User: The target is a DUF473 domain-containing protein from Methanosarcinaceae.

Target sequence: MEYIALTGIADSVIEILKKHELRTLEIRNPQNFFGVLGLNAGDSVLLTSTSLQDLTDGTSGLIAKVIQKEISVHSFVSSNDLYIEERETLSARIQLECRHMARVRSVISNEIGKPVRVDARDISCYEAR

Starting nanobody, numbered sequentially along the chain: QVQLVESGGGLVQAGGSLRLSCAASGSDFSDMVMGWYRQAPGKQRELVAVIFWDGKTNYADSVEGRSTISSDNAKNTVYLQLSSLKPEDTAVYYCNAMEDDPEDQDEILLYWGQGTQVTVSS

Modelled complex:
């Protein structure tokens, strides 16, 4: 089954999702931000602590359902000795509901600056042993 | 130097249609995510639609089924077709381009147009 993958997600965050089943994450990493742009409410997403560079077949991940996402545009003022500057930035918040585990079968796309896509198969949630 | 110029806004009756255009220049857009955002008075700017460099699209729930984003890569132009327009679609519509910052992999470079006003009368 094809998923957008969010990579480099701290193990502690993934364990919190498993334990509490519903969690909102703030996404700041550009690679993951582009992934979130490709997600809608109701979609499933793969989360892994494995980095983009190390992602390969056999990588384990948590499958979560996207309950809600929010893309926000923020303006802020920055200043220094030379000038005052108004800047815009984007943020993504994504509310996730834990579903099950999966194992990557193949990496479909992993180009830097683009959504990461994988093909993965479902595995038993408690197959960790 | 990236420049984004929107056009096609205007006044339209509820139930009507408009096509917004965004002419892009000053860079290679083949690796960028292009999109449309909108901002109604007193509200935060919100996503409407994005189109990825491979042609995949994603839409905000509020416009799904009533909008189509498309691109003409030969002209470096992105379009947003709006249909079945409602008064709540009244906003300034902004073209956006996004790319990974080559000098800081933790940053996204954002480019915005000046905006085009869409007003939907009841």
């Amino acid at each position: 089954m094809e998923y957008i993958a969010l990579t480099g997600i701290a193990d502690s965050v993934i364990e919190i999702l498993k334990k509490h089943e519903l969690r909102t994450l703030e996404i700041r990493n550009p690679q993951n931000f582009f992934g979130v742009l490709g997600l809608n409410a109701g979609d499933s997403v793969l989360l892994t602590s494995t980095s983009l560079q190390d992602l390969t077949d056999g990588t384990s991940g948590l499958i979560a359902k996207v309950i809600q996402k929010e893309i926000s545009v923020h303006s802020f003022v920055s200043s220094n000795d030379l000038y005052i500057e108004e800047r815009e930035t984007l943020s993504a918040r994504i509310q996730l509901e834990c579903r099950h585990m999966a194992r990557v079968r193949s990496v479909i796309s992993n180009e830097i600056g683009k959504p990461v896509r994988v093909d993965a198969r479902d595995i038993s949630c408690y197959e960790a042993r | 130097q990236v420049q984004l110029v929107e056009s096609g806004g205007g006044l339209v009756q509820a139930g009507g249609s408009l096509r917004l255009s965004c002419a892009a220049s000053g860079s290679d857009f083949s690796d960028m995510v292009m999109g449309w955002y909108r901002q109604a008075p007193g509200k935060q700017r919100e996503l409407v639609a994005v189109i990825f460099w491979d042609g995949k699209t994603n839409y905000a729930d509020s416009v799904e089924g009533r909008s189509t984003i498309s691109s003409d890569n030969a002209k470096n132009t992105v379009y947003l077709q709006l249909s079945s327009l409602k008064p709540e679609d009244t906003a300034v519509y902004y073209c956006n381009a996004m790319e990974d910052d080559p000098e800081d992999q933790d940053e996204i470079l954002l480019y915005w147009g000046q905006g085009t006003q869409v007003t939907v009368s009841s």

Reply: Every structure and binding outcome here is a computational prediction, and none comes from an assay.

User: The first step is F52Y, N58L and I108V. In CDR2, Phe52 touches target Leu37, Gly38 and Pro115, while Asn58 touches Leu37 and hydrogen-bonds to Asn40. In CDR3, Ile108 meets target Pro30, Phe33 and Phe34. Do these mutations improve binding, or are they a liability?

Reply: They're a large predicted liability, leaving no reliable binding pose. Leucine cannot make Asn58's side-chain hydrogen bond, but any of the three could be responsible.

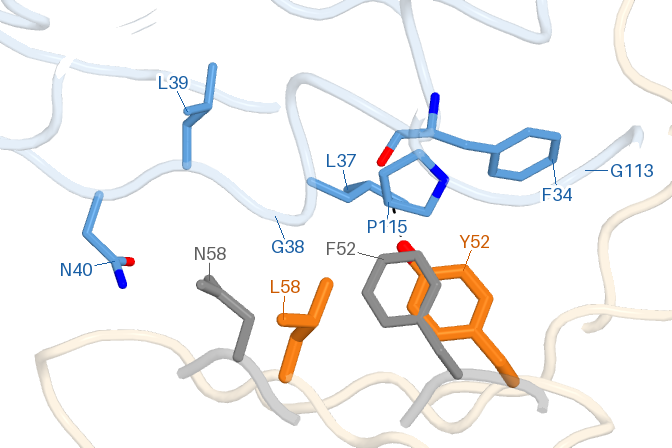
N58L and F52Y near target Leu37, Asn40 and Pro115, with old side chains gray, new ones orange and target residues blue. In every panel, a dashed line is a polar contact in that particular model; the description keeps to bonds found in a majority of the models.

User: Next are N58D and L110N. Leu110, in CDR3, rests against target Thr89 and Leu90. Is the binder likely to be stickier?

Reply: No, likely far less sticky, and its placement is uncertain. Aspartate lacks asparagine's donor group, and Asn110 puts a polar group where leucine made nonpolar contact. Either could hurt.

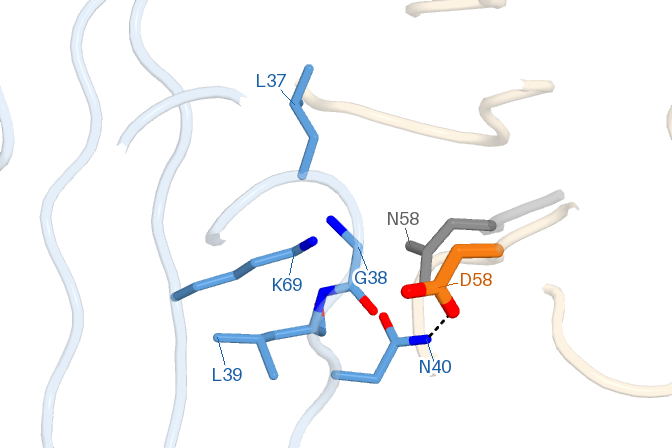
N58D near target Leu37, Asn40 and Lys69.

User: Quick sanity check on D100E and D106N in CDR3, where Asp100 touches target Gly113 and Asp106 grazes Pro30: gain, loss, or wash?

Reply: A predicted wash. The longer Glu100 reaches target Pro30 and Ile112 and hydrogen-bonds to the Gly113 backbone, without evident benefit. Asn106 stays peripheral.

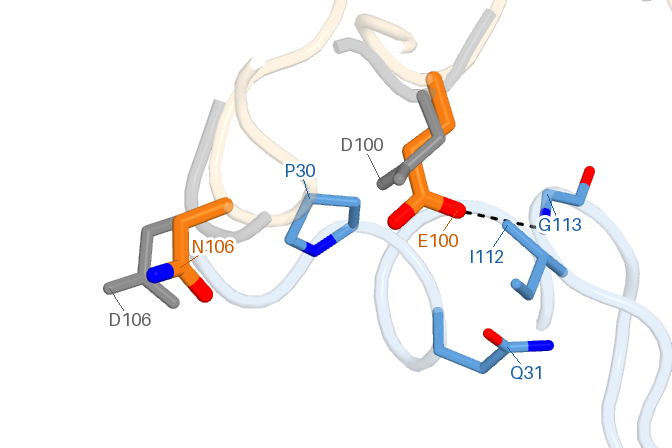
D100E and D106N near target Pro30, Ile112 and Gly113.

User: Identify the impact of K56L, M98P and I108K. Lys56, in CDR2, lies near the like-charged target Arg117, and Met98, in CDR3, contacts target Phe34, Leu37 and Leu90.

Reply: Predicted binding strength falls sharply, and no dependable pose emerges. Proline may distort CDR3 and Lys108 brings charge to a hydrophobic patch, perhaps swamping any relief of repulsion at 56.

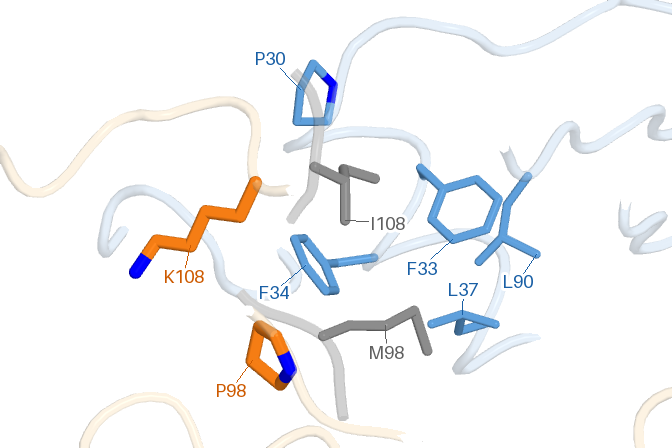
I108K and M98P, laid onto the earlier design's pose, near target Phe33, Phe34 and Leu90.

User: Glu103 has no steady target contact. After E103D, D106N and L110F, does the binder attach better?

Reply: No, it is predicted to attach less well. Phe110 adds target Glu88 to leucine's contacts, so the contacts don't explain the loss. With 103 and 106 still peripheral, a poor fit for the ring is my inference.

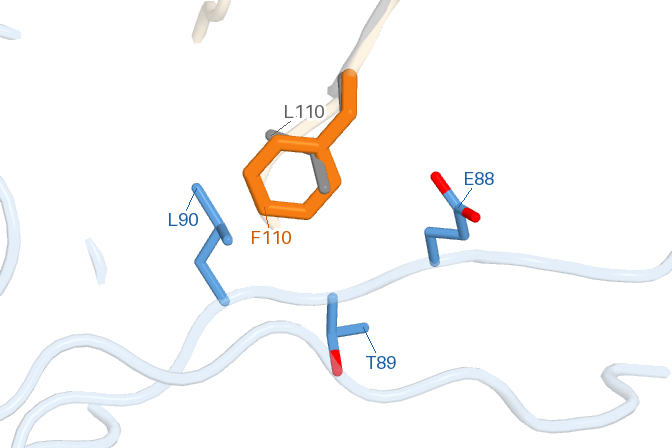
L110F against target Glu88, Thr89 and Leu90.

User: Say we engineered in D100I and Q105P, where CDR3's Gln105 only brushes target Pro30. Gain, loss, or no real change?

Reply: A predicted gain, making this the parent for subsequent steps. Ile100 contacts target Pro30, Gln31, Phe34, Ile112 and Gly113, though binder Asp31 loses its salt bridge to target Lys114. Isoleucine plausibly suits this largely nonpolar site better than aspartate. Pro105 stays marginal but might stiffen the loop.

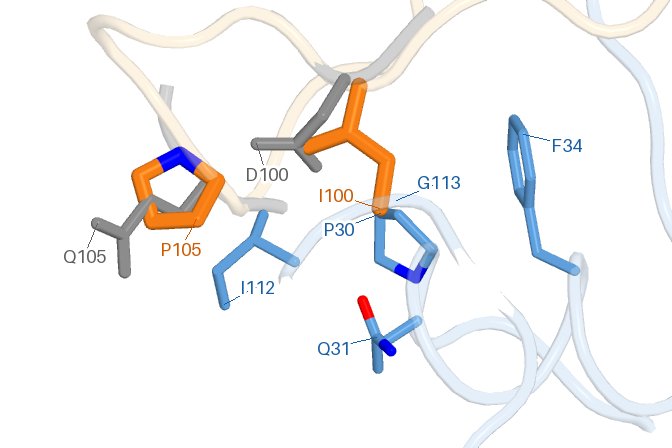
D100I and Q105P near target Pro30, Phe34 and Ile112.

User: In this parent, Asn58 hydrogen-bonds to target Asn40, Lys69 and the backbone of Leu37 and Leu39. Do N58L, I100F and P105Q help, or are they a liability?

Reply: A large predicted liability, with no trustworthy pose. Leucine forfeits that network and phenylalanine may crowd the site at 100, though their effects can't be separated from the reversion at 105.

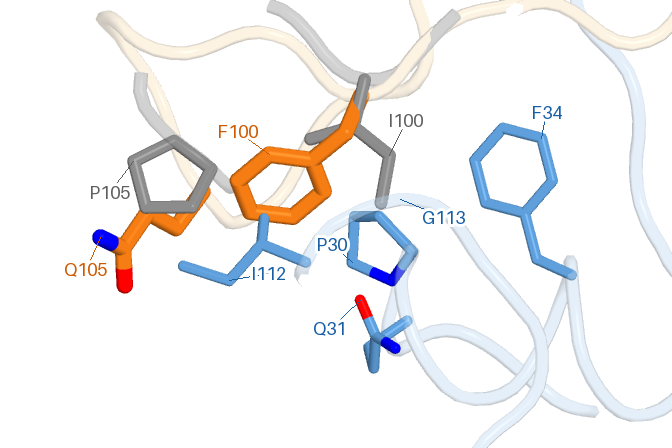
I100F and P105Q near target Pro30, Phe34 and Ile112.

User: Asp28, in CDR1, makes no lasting target contact. Are D28S and D106N likely to make the binder stickier?

Reply: No, likely unchanged. Ser28 finds no partner and Asn106 still just skims target Pro30, so these charges seem dispensable.

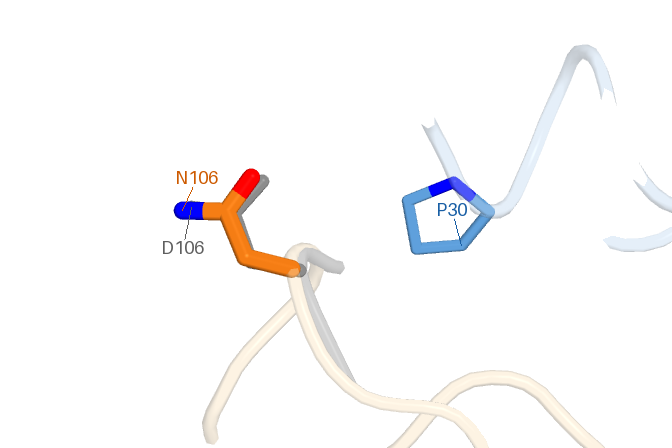
D106N beside target Pro30.

User: Quick check on V33D, N58Y and M98V. Val33, in CDR1, touches target Phe34, and Met98 now spans Phe33, Phe34, Leu37 and Leu90. Gain, loss, or wash?

Reply: A large predicted loss. Tyr58 leans on target Lys69 without the hydrogen bonds, Val98 retains only Phe34, and Asp33 sets a charge against that ring. Each could contribute, and binder Tyr37 reaching target Leu90 doesn't compensate.

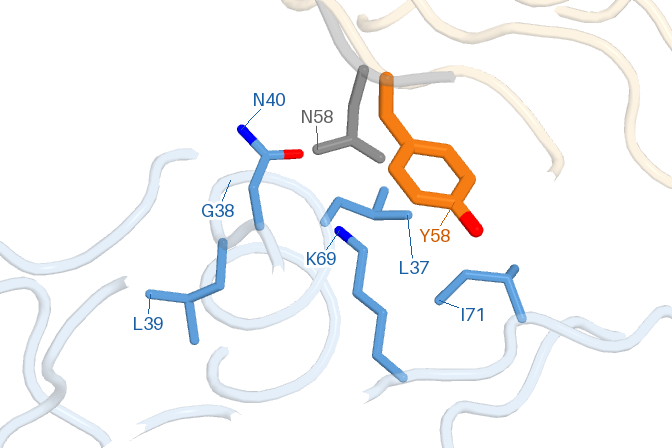
N58Y near target Leu37, Asn40 and Lys69.

User: In CDR3, Glu99 and Glu107 lightly touch target Phe34 and Pro30, respectively. What is the impact of E99M and E107F?

Reply: Predicted binding strength is essentially unaffected. Both hydrophobic replacements stay at the fringe, probably burying little surface.

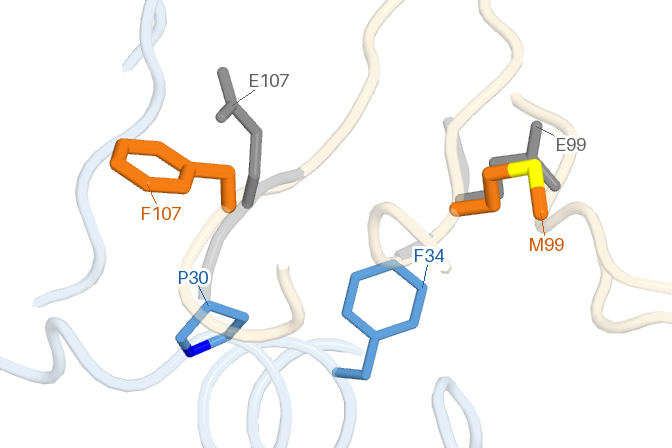
E107F and E99M near target Pro30 and Phe34.

User: The parent's Leu110 touches target Glu88 and Leu90. After I100V and L110F, does the binder attach better?

Reply: No, less well in the prediction. Val100 keeps only target Phe34 and Gly113, Phe110 only Leu90, and binder Met98 loses Leu37 and Leu90. Framework Arg45 and Leu47 gain backbone hydrogen bonds to target Val73 and Ile71, suggesting a shift that costs CDR3 packing.

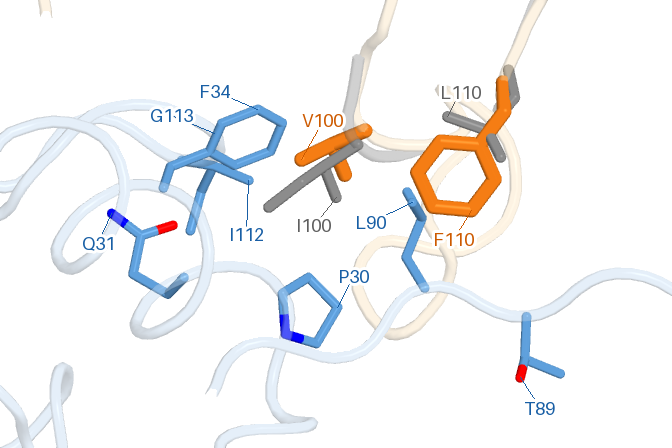
I100V and L110F near target Phe34, Leu90 and Gly113.

User: Say we introduced I100T and P105L, replacing the well-surrounded Ile100 and marginal Pro105. Gain, loss, or no real change?

Reply: No real change is predicted. Thr100 touches only target Gly113, but Leu105 reaches Ile112 and binder Asp31 regains its salt bridge with target Lys114. These may offset the lost packing.

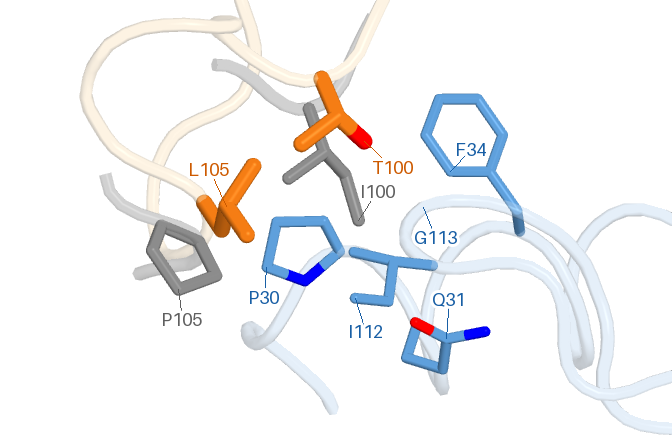
I100T and P105L near target Pro30, Ile112 and Gly113.

User: Do E99K and E107I, replacing those fringe glutamates, improve binding, or are they a liability?

Reply: They improve predicted binding, giving a new parent. Both stay peripheral, so their own contacts don't explain it. In CDR2, Trp53 gains target Glu111 and a hydrogen bond to the Gly113 backbone, and Asp54 meets Lys114. Meanwhile Asn58 loses target Lys69 and Ile100 loses Gly113. An indirect effect of charge or loop shape is plausible.

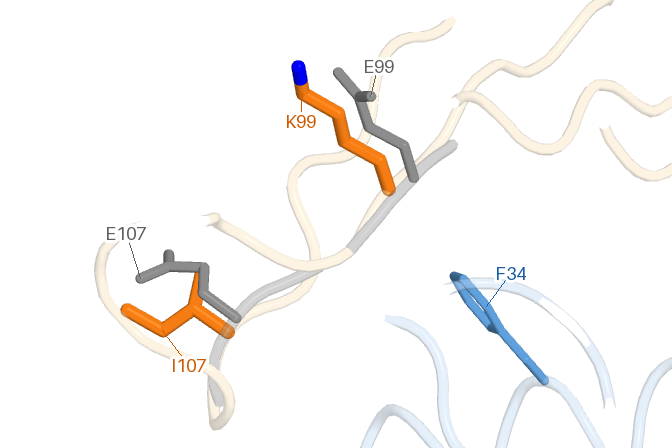
E107I and E99K, shown with target Phe34.

User: Tyr59, in CDR2, grazes target Asn40. Ile100 now contacts target Pro30, Gln31, Phe34 and Ile112, and Leu110 contacts Glu88, Thr89 and Leu90. Are Y59W, I100L and L110M likely to make it stickier?

Reply: No, likely less sticky. Trp59 presses on target Asn40 and its backbone hydrogen-bonds to Lys69, Leu100 trades Gln31 for Gly113, and Met110 keeps only Leu90. The framework's backbone bonds reappear while binder Trp53 loses target Glu111 and Gly113, suggesting another unfavorable shift.

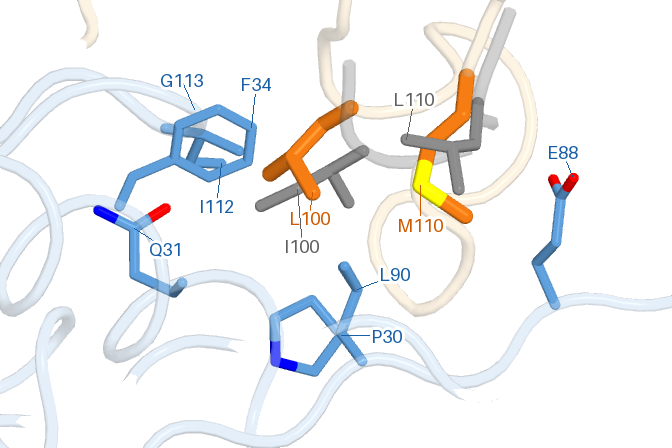
I100L and L110M near target Phe34, Leu90 and Ile112.

User: Sanity check on I100V and L110Q, against those same contacts: gain, loss, or wash?

Reply: A predicted loss. Val100 holds only target Phe34 and Gly113, and Gln110 swaps packing for a hydrogen bond to the Glu88 backbone. Again the framework gains bonds while Trp53 loses contacts, which seems a poor trade.

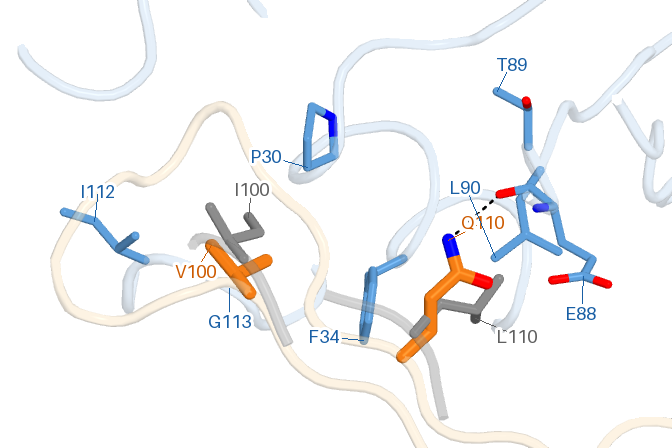
I100V and L110Q near target Phe34, Glu88 and Gly113.

User: Identify the impact of F29I, I108L and L110V. Phe29, in CDR1, has no steady target contact, while Ile108 still meets target Pro30, Phe33 and Phe34.

Reply: Predicted binding strength increases, and these mutations are kept. Ile29 makes no steady contact, Leu108 preserves its predecessor's partners, and Val110 touches only target Thr89. Binder Tyr37, Val50 and Phe52 gain target Leu90, Leu37 and Phe34, respectively. The smaller valine may let the surfaces settle closer, though no mutation is isolated.

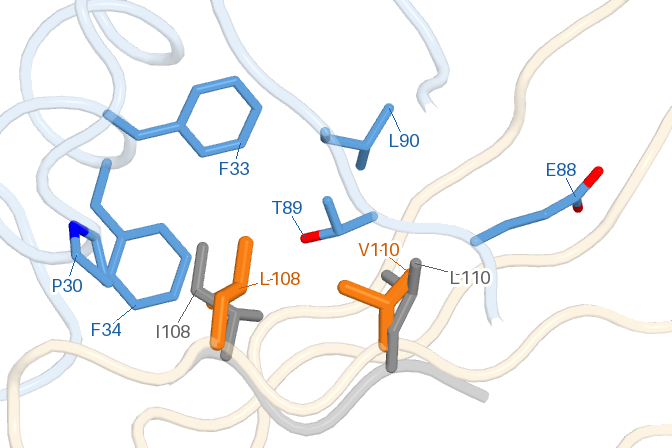
I108L and L110V near target Phe33, Phe34 and Thr89.

User: Which design is best overall?

Reply: This last one, carrying F29I, E99K, D100I, Q105P, E107I, I108L and L110V. It is predicted to bind far better than the start, with a confidently modelled interface.

Final sequence: QVQLVESGGGLVQAGGSLRLSCAASGSDISDMVMGWYRQAPGKQRELVAVIFWDGKTNYADSVEGRSTISSDNAKNTVYLQLSSLKPEDTAVYYCNAMKIDPEDPDILLVYWGQGTQVTVSS

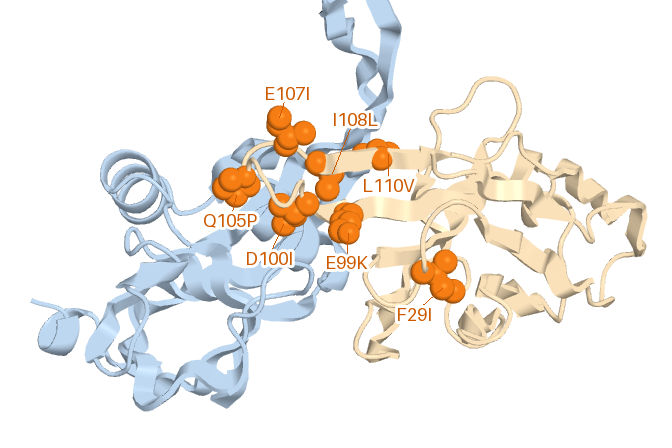
The final complex, with the target pale blue, the binder pale orange and side chains that differ from the start as orange spheres.

User: What does this target want from a binder?

Reply: The predictions favor hydrophobic cover for target Pro30, Phe33, Phe34 and Leu37, supplied by binder Val33, Val50, Phe52, Met98, Ile100 and Leu108. Framework Tyr37 and Trp112 cover target Leu90, with compact, nonpolar Val110 on neighboring Thr89.

They also favor polar anchors: binder Asn58 bonding to target Asn40 and nearby backbone, Trp53 to the Ile112 and Gly113 backbone, and salt bridges from Asp54 to target Lys114 and Arg45 to target Glu88.

They disfavor replacing Asn58 or Met98, adding charge against the hydrophobic patch, and putting bulky or polar residues at 110. Every step combines mutations, so these preferences remain inferences.